Reading an antibody interface, edit by edit

Our target is a DUF3489 domain-containing protein from Rhodobacterales: MTQSSKPKTKKAQLIQMLNRKAGADVATISEKLGWQSHTTRAALTGLRKAGFEISAEKQGQGDPLSYRITAQPADAA

Our starting binder is an antibody Fv: VH: QVQLVQSGAEVKKPGASVKVSCKAFGYTFTNFTLHWVRQAPGQGLEWVGWINPRNGESNYAQKFQGRVTMTRDTSISTAYMELSRLRSDDTAVYYCARISREALAIDIWGQGTMVTVSS VL: DIQMTQSPSSVSASVGDRVTIACRASESVVEDVNWYQQRPGKAPQLLIYAASRLQSGVPSRFSGSGSGTDFTLTINSLQPEDFATYYCQQDLGDPDTFGGGTKLEIK

Modelled complex:
């Protein structure tokens, strides 16, 4: 597929979701991207392996863990 | 330009340890993970693990758990891989490697360090 | 661990031929497959990332395709410098795993 602008990979879409203020939990990511939960967890690990730092925090008691990017690969940061 | 320069070849006996260094040039060392990949003579590529130089976090392939330690010295932009209790099947070229920013995949490789384990 | 099964293990071809190399993952890796070329005595070089994205500086005769579990690397109109060993790699999560390699030899 060729385009005048780059189409987003699934990894790029995941990064965008994790950059949001509220982050995202595994179920939300999985539904949005069409993944099984274990695929989502592997991809989070893959981003850490690529140099992203990702927090996992509960927003309240009983809530699932919400993931957010807290640092990423960049020459200028 | 962006470059990873590794220490020289090593010859070791079984049971010894080896520590390979990897010095980074041309980029901010703490902003990217470094990966280690080895290749036995005539064989394929085998991932060993990674280290995040910013915080020292590392993870190793299960095969190497308990025998490998990855460290870094940020003051000299250098990563290290130490492999202990060497055996003959650890004979390999050991590469350090960094992801590319654009690809988020390994694309910058050191020149490799040959480690030979023989009695 | 996600296993990457690469085929064929070797292929003989002539300059100008079209070659296709296959890689199958033991479970879905989405599009997180990279392809590397390794010339004798040299470190690997990235050719393709994210299954189909051409790395900067790589000739357009190289292309990749696939998603999920089945991936291919295609080399159109082989050149003398293309005779090397090729590896697929998944990098979805830990650990990274590589295919066993495909040695491309001159016929």
């Amino acid at each position: 597929m060729t385009q005048s602008s780059k189409p987003k990979t699934k990894k790029a879409q995941l990064i965008q979701m994790l950059n949001r203020k509220a982050g995202a939990d595994v179920a939300t990511i999985s539904e949005k991207l069409g993944w099984q939960s274990h695929t989502t967890r592997a991809a989070l690990t893959g981003l850490r392996k690529a140099g992203f730092e990702i927090s996992a925090e509960k927003q309240g008691q009983g809530d699932p863990l919400s993931y957010r990017i807290t640092a990423q690969p960049a020459d200028a940061a | 330009q962006v470059q990873l320069v590794q220490s020289g070849a090593e010859v070791k006996k079984p049971g010894a340890s080896v520590k390979v260094s990897c010095k980074a040039f041309g980029y901010t060392f703490t902003n990217f993970t470094l990966h280690w990949v080895r290749q036995a003579p005539g064989q394929g590529l085998e991932w060993v693990g990674w280290i995040n130089p910013r915080n020292g976090e590392s993870n190793y392939a299960q095969k190497f758990q308990g025998r490998v330690t990855m460290t870094r010295d940020t003051s000299i932009s250098t990563a290290y891989m130490e492999l202990s209790r060497l055996r003959s099947d650890d004979t390999a070229v050991y590469y350090c490697a960094r992801i590319s920013r654009e690809a988020l995949a390994i694309d910058i490789w050191g020149q490799g360090t040959m480690v030979t384990v023989s009695s | 661990d996600i296993q990457m099964t690469q085929s064929p293990s070797s292929v003989s071809a002539s300059v100008g031929d079209r070659v296709t190399i296959a890689c199958r993952a033991s479970e879905s890796v989405v599009e997180d497959v990279n392809w590397y070329q390794q010339r004798p005595g040299k470190a690997p070089q990235l050719l393709i990332y994210a299954a189909s994205r051409l790395q900067s500086g790589v000739p357009s005769r190289f292309s990749g395709s696939g998603s999920g579990t089945d991936f291919t690397l295609t080399i159109n109109s082989l050149q003398p410098e293309d005779f090397a060993t090729y590896y697929c790699q998944q990098d979805l999560g830990d650990p990274d795993t590589f295919g066993g390699g495909t040695k491309l030899e001159i016929k």

The site has three parts. The target's helix around Lys49 meets both antibody chains, its N-terminal stretch around Lys10 and Lys11 mostly faces VL, and its tail, Pro73 to Asp75, faces VH. Numbering is sequential along each chain. Binder residues are labelled VH or VL, and unlabelled residues are the target's. Every structure and outcome here is computed, so treat them as plausible predictions that no experiment has checked. We compare each variant with the current lead, initially the starting design.

We begin with VH T33A, in CDR-H1. Think of it as a predicted upgrade to binding. VH Thr33 lies against Lys49 and hydrogen-bonds to its backbone, whereas alanine rests on Ala50. Elsewhere, VL Asp91 picks up Lys11 and Lys49, and VH Asn52 bonds to Glu53, although VL Asp94 loses its salt bridge to Lys49. The smaller side chain may let the helix settle better. We carry this edit forward.

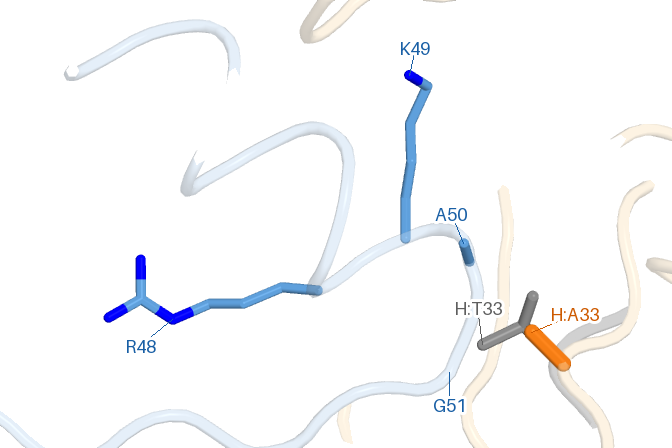
VH T33A beside target Lys49 and Ala50, with the old side chain gray, the new one orange and target residues blue. These views use one predicted model apiece and draw its polar contacts as dashes; the description keeps to bonds found in a majority of the models.

VL D91W/G93T, in CDR-L3, is predicted to be strongly unfavorable for binding. Tryptophan leans on Lys49 and Ala50, giving up the aspartate's salt bridge to Lys11 and its backbone hydrogen bond to Lys49. Threonine keeps the glycine's backbone bond to Lys49. Bulk in place of a polar group between two lysines seems the likelier problem, but we cannot separate the edits.

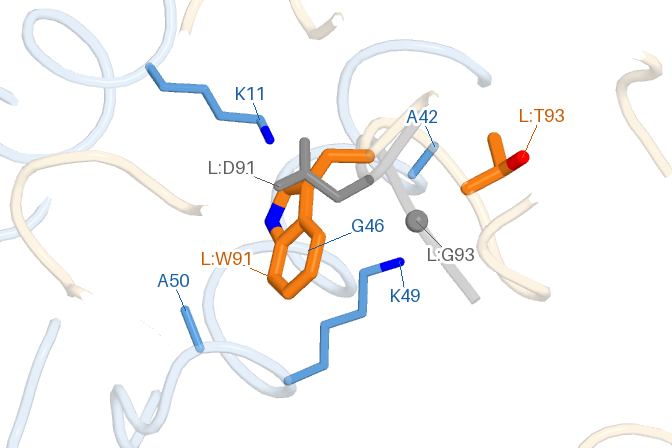
VL D91W/G93T with target Lys11, Lys49 and Ala50.

In silico, the VH F32Y variant's affinity improves over the current lead. The CDR-H1 phenylalanine rests against Ala74 and Asp75, while tyrosine hydrogen-bonds to Asp75. An added hydroxyl plausibly suits this acidic end of the tail better than a bare ring. The tyrosine joins the lead.

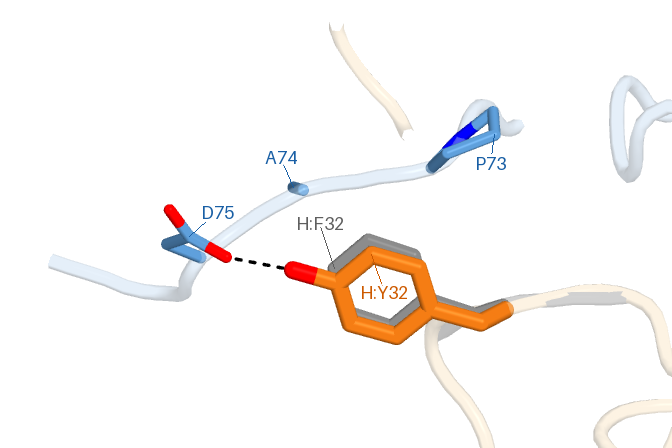
VH F32Y with target Pro73, Ala74 and Asp75.

VH N31S/N52S weakens predicted binding. At VH position 31, serine loses the asparagine's hydrogen bond to the Ala74 backbone and only grazes the tail. In CDR-H2, VH Asn52 just brushes Gly51 and Glu53, and its replacement makes no lasting contact. Either shortening could contribute, and we keep neither.

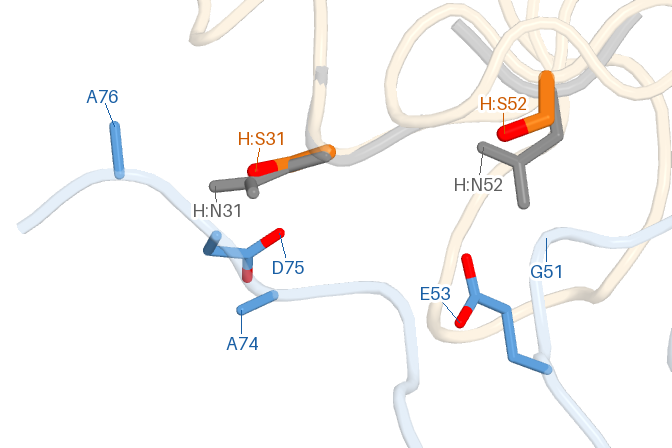
VH N31S/N52S with target Gly51, Glu53 and Ala74.

Think of VH L104D/VL G93H as a large downgrade to modelled binding. In the lead, VH Leu104 of CDR-H3 sits against Lys11 and Phe52, and the VL Gly93 backbone bonds to Lys49. The variant cannot be placed reliably on the target, so we have no new contacts to read. Burying a carboxylate beside Phe52 could be costly, but that is conjecture.

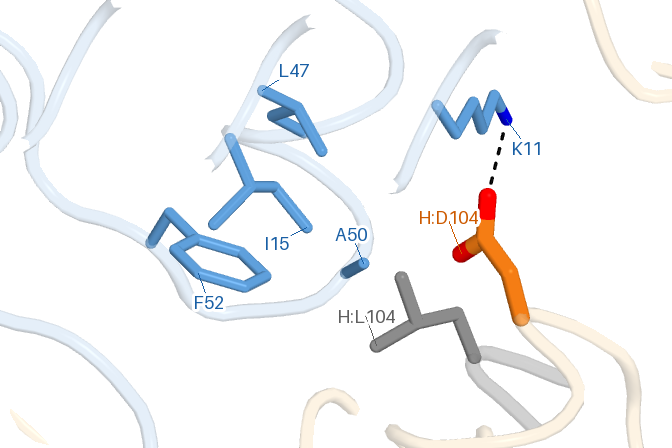
VH L104D with target Lys11, Ile15 and Phe52.

VL S52D/G93L is computed to be very unfavorable for binding. The CDR-L2 aspartate gains a salt bridge to Lys6, where serine had no stable partner. Leucine, however, loses the glycine's backbone bond to Lys49 and hardly reaches Ala42. Perhaps a new charge pair at the edge cannot repay a disturbance at the centre.

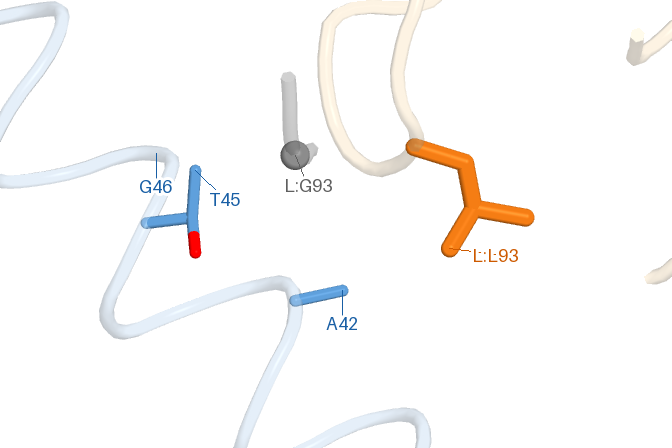
VL G93L with target Ala42, Thr45 and Gly46.

For VH Y32K/L104Y, computed affinity declines relative to the current lead. Lysine trades the hydrogen bond to Asp75 for one to the Ala76 backbone. The new tyrosine covers more than leucine did, adding Ile15 and Ala50, but VL Asp91 loses its salt bridge to Lys11, and VL Asp94 and VL Asp96 no longer press against Lys49. The extra coverage may come at CDR-L3's expense.

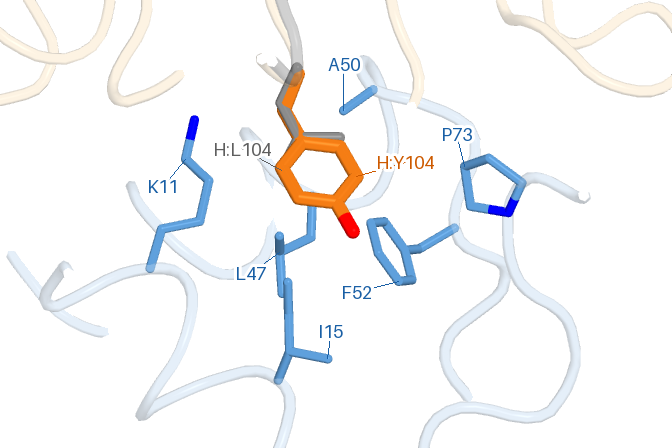
VH L104Y with target Lys11, Ile15, Ala50 and Phe52.

VH W50S/R54S, in CDR-H2, sharply weakens predicted binding. The tryptophan lies against Arg48 and Lys49, and the arginine forms a salt bridge with Glu53. The serines scarcely reach the target. Neighbours pick up contacts with Lys49 and Gly51, but apparently cannot replace a broad ring and a complementary charge together.

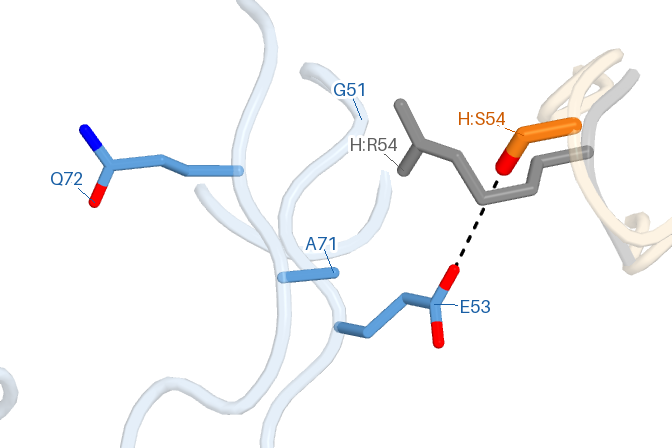
VH R54S with target Glu53 and Ala71.

Now take VH Y32W, and think of it as a major downgrade to expected binding. Tryptophan rests on Pro73 and gives up the hydrogen bond to Asp75. VH Arg101 loses its own contact with Pro73, and VL Asp32 its salt bridge to Lys11. Being aromatic is evidently not enough, and the larger ring may shift the whole fit.

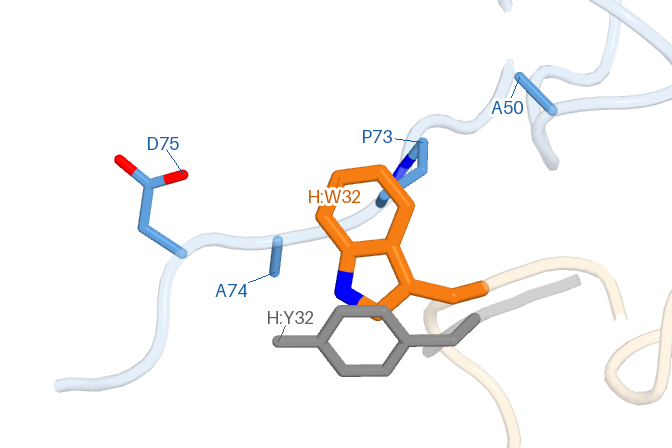
VH Y32W with target Pro73, Ala74 and Asp75.

VH N31S/R101V is roughly neutral for predicted binding. Serine again loses the bond to Ala74, while valine in CDR-H3 covers Pro73 to Asp75 as the arginine does. This suggests that neither original side chain is essential in this setting. The lead stays as it is.

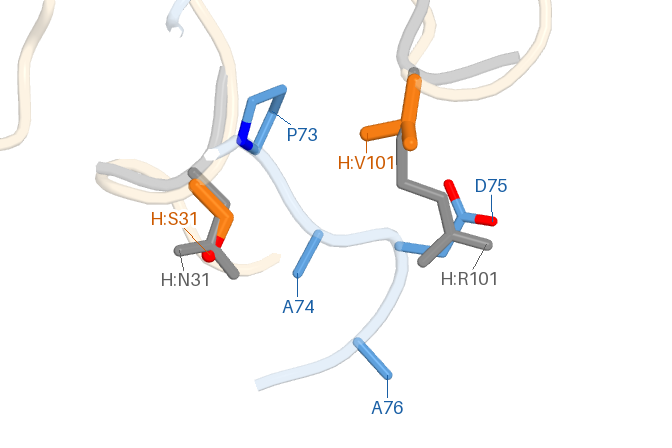
VH N31S/R101V with target Pro73, Ala74 and Asp75.

In silico, the VH N31G/VL D91N variant's affinity rises above the current lead's. Glycine bonds to the Ala74 backbone through its own backbone, needing no side chain. VL Asn91 gives up the salt bridge to Lys11 and the bond to Lys49, but its backbone and that of VL Leu92 now bond to Lys11. The framework's VH Trp47 also meets Lys49. A closer backbone fit may explain the gain, though the credit belongs to the pair. Both edits go forward.

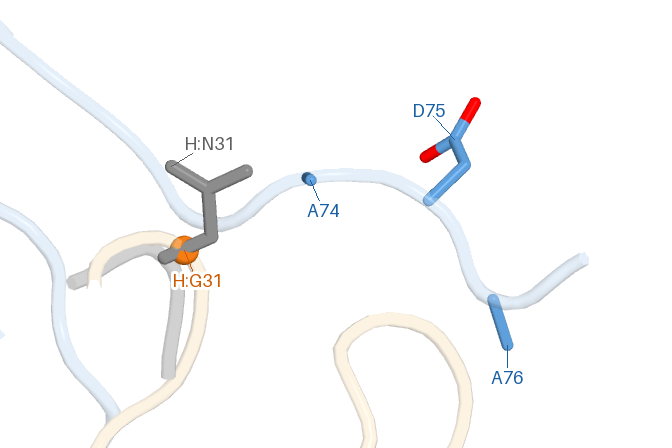
VH N31G with target Ala74, Asp75 and Ala76.

VL G93F/D94T has essentially no effect on modelled binding. Phenylalanine loses the backbone bond to Lys49 but reaches His38 and Ala42. Threonine stays against Lys49, as the aspartate did, and adds a hydrogen bond that may compensate. So VL position 93 can accept bulk in some company. We keep the current lead.

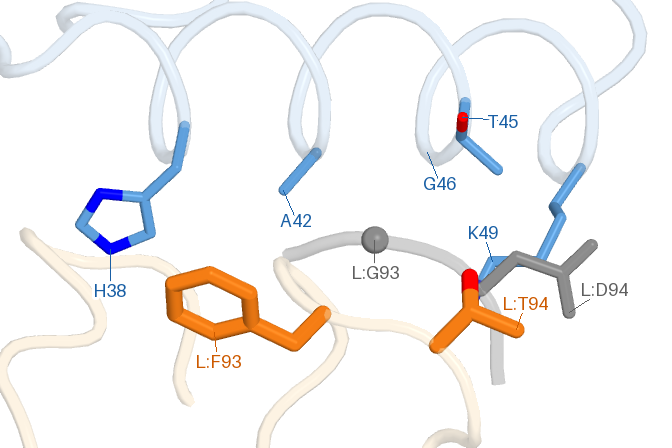
VL G93F/D94T with target His38, Ala42 and Lys49.

Think of VH H35D/VL A50H as a steep predicted downgrade. VH His35, in CDR-H1, touches Lys49 and hydrogen-bonds to its backbone, while VL Ala50, in CDR-L2, only skims Thr9. No dependable arrangement emerges for the variant, so its contacts cannot explain the result. Aspartate cannot donate a hydrogen bond as histidine can, but crowding near Thr9 is also possible.

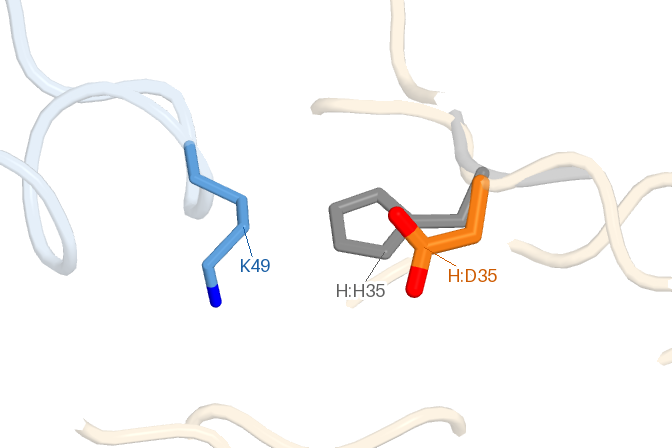
VH H35D with target Lys49, overlaid on the earlier design's pose.

VL S52R/D94G is expected to be about neutral for binding. Arginine, like serine, makes only glancing contact with Lys6. Glycine replaces the aspartate's contact with Lys49 by a backbone hydrogen bond, suggesting that VL position 94 can do without its charge. Neither edit is kept.

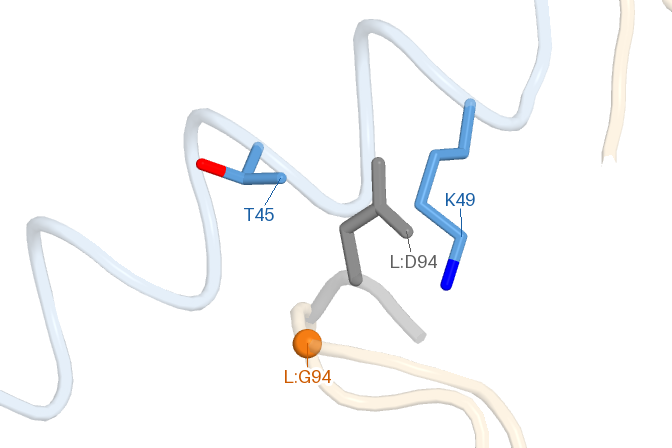
VL D94G with target Thr45 and Lys49.

With VH R101V/VL D94T, computed affinity falls below the current lead's. In this lead, VH Arg101 touches Phe52 and Pro73 and hydrogen-bonds to Gln72, while valine retains only Pro73. Threonine again bonds to Lys49, and the CDR-L3 backbone bonds to Lys11 disappear. We have seen each edit in a neutral pair, so context seems to matter: the arginine may now be doing work that valine cannot.

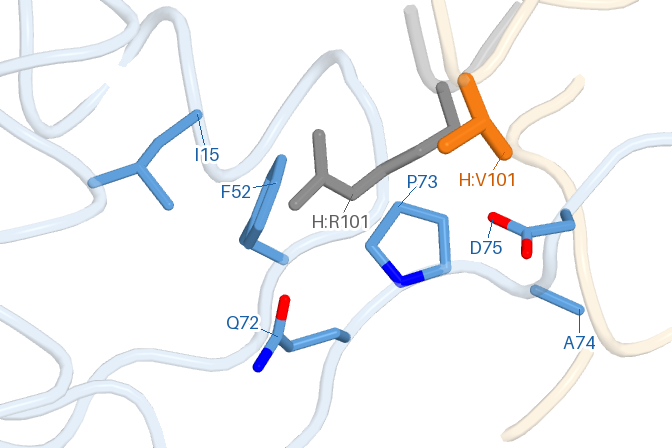
VH R101V with target Phe52, Gln72 and Pro73.

VH N55T, in CDR-H2, weakens predicted binding. Asparagine lies against Glu53 and hydrogen-bonds to it, whereas threonine barely gets there. VH Arg101 also loses Phe52 and Gln72, and VL Asn91 its bond to Lys11. The branched side chain probably lacks the amide's reach.

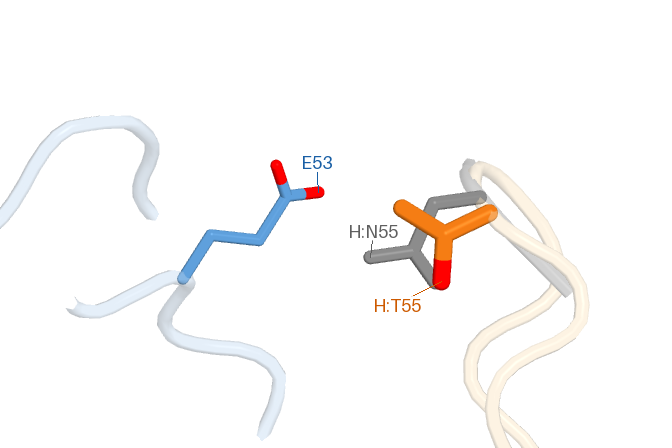
VH N55T with target Glu53.

The best design of the series carries VH N31G/F32Y/T33A and VL D91N. It ranks far above the start, with a confidently predicted interface.

Here is its sequence: VH: QVQLVQSGAEVKKPGASVKVSCKAFGYTFTGYALHWVRQAPGQGLEWVGWINPRNGESNYAQKFQGRVTMTRDTSISTAYMELSRLRSDDTAVYYCARISREALAIDIWGQGTMVTVSS VL: DIQMTQSPSSVSASVGDRVTIACRASESVVEDVNWYQQRPGKAPQLLIYAASRLQSGVPSRFSGSGSGTDFTLTINSLQPEDFATYYCQQNLGDPDTFGGGTKLEIK

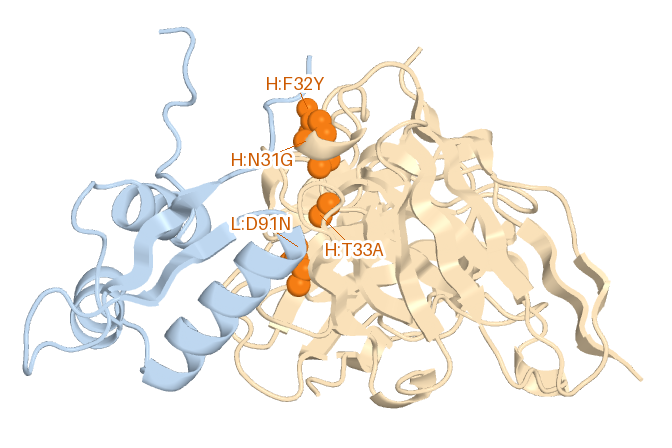
The final complex, with the target pale blue, the binder pale orange and side chains that differ from the start as orange spheres.

So what does this target want? The predictions favor enclosing Lys49 with the rings of VH His35, VH Trp47 and VH Trp50 and the charge of VL Asp96, with a small alanine at VH position 33 against Ala50. For Glu53, they favor a positive VH Arg54 and a hydrogen-bonding VH Asn55. Along the tail, they prefer tyrosine to phenylalanine or tryptophan at VH position 32, and retain the long VH Arg101. Lys11 is met by hydrophobic VH Leu104, acidic VL Asp32 and the CDR-L3 backbone, with VL Asn91 and VH Gly31 favored as a pair.

The predictions argue against paring CDR-H2 down to small side chains. More tentatively, since these edits came with partners, they discourage aspartate at VH positions 35 and 104 and tryptophan at VL position 91, and they leave glycine as the safest choice at VL position 93.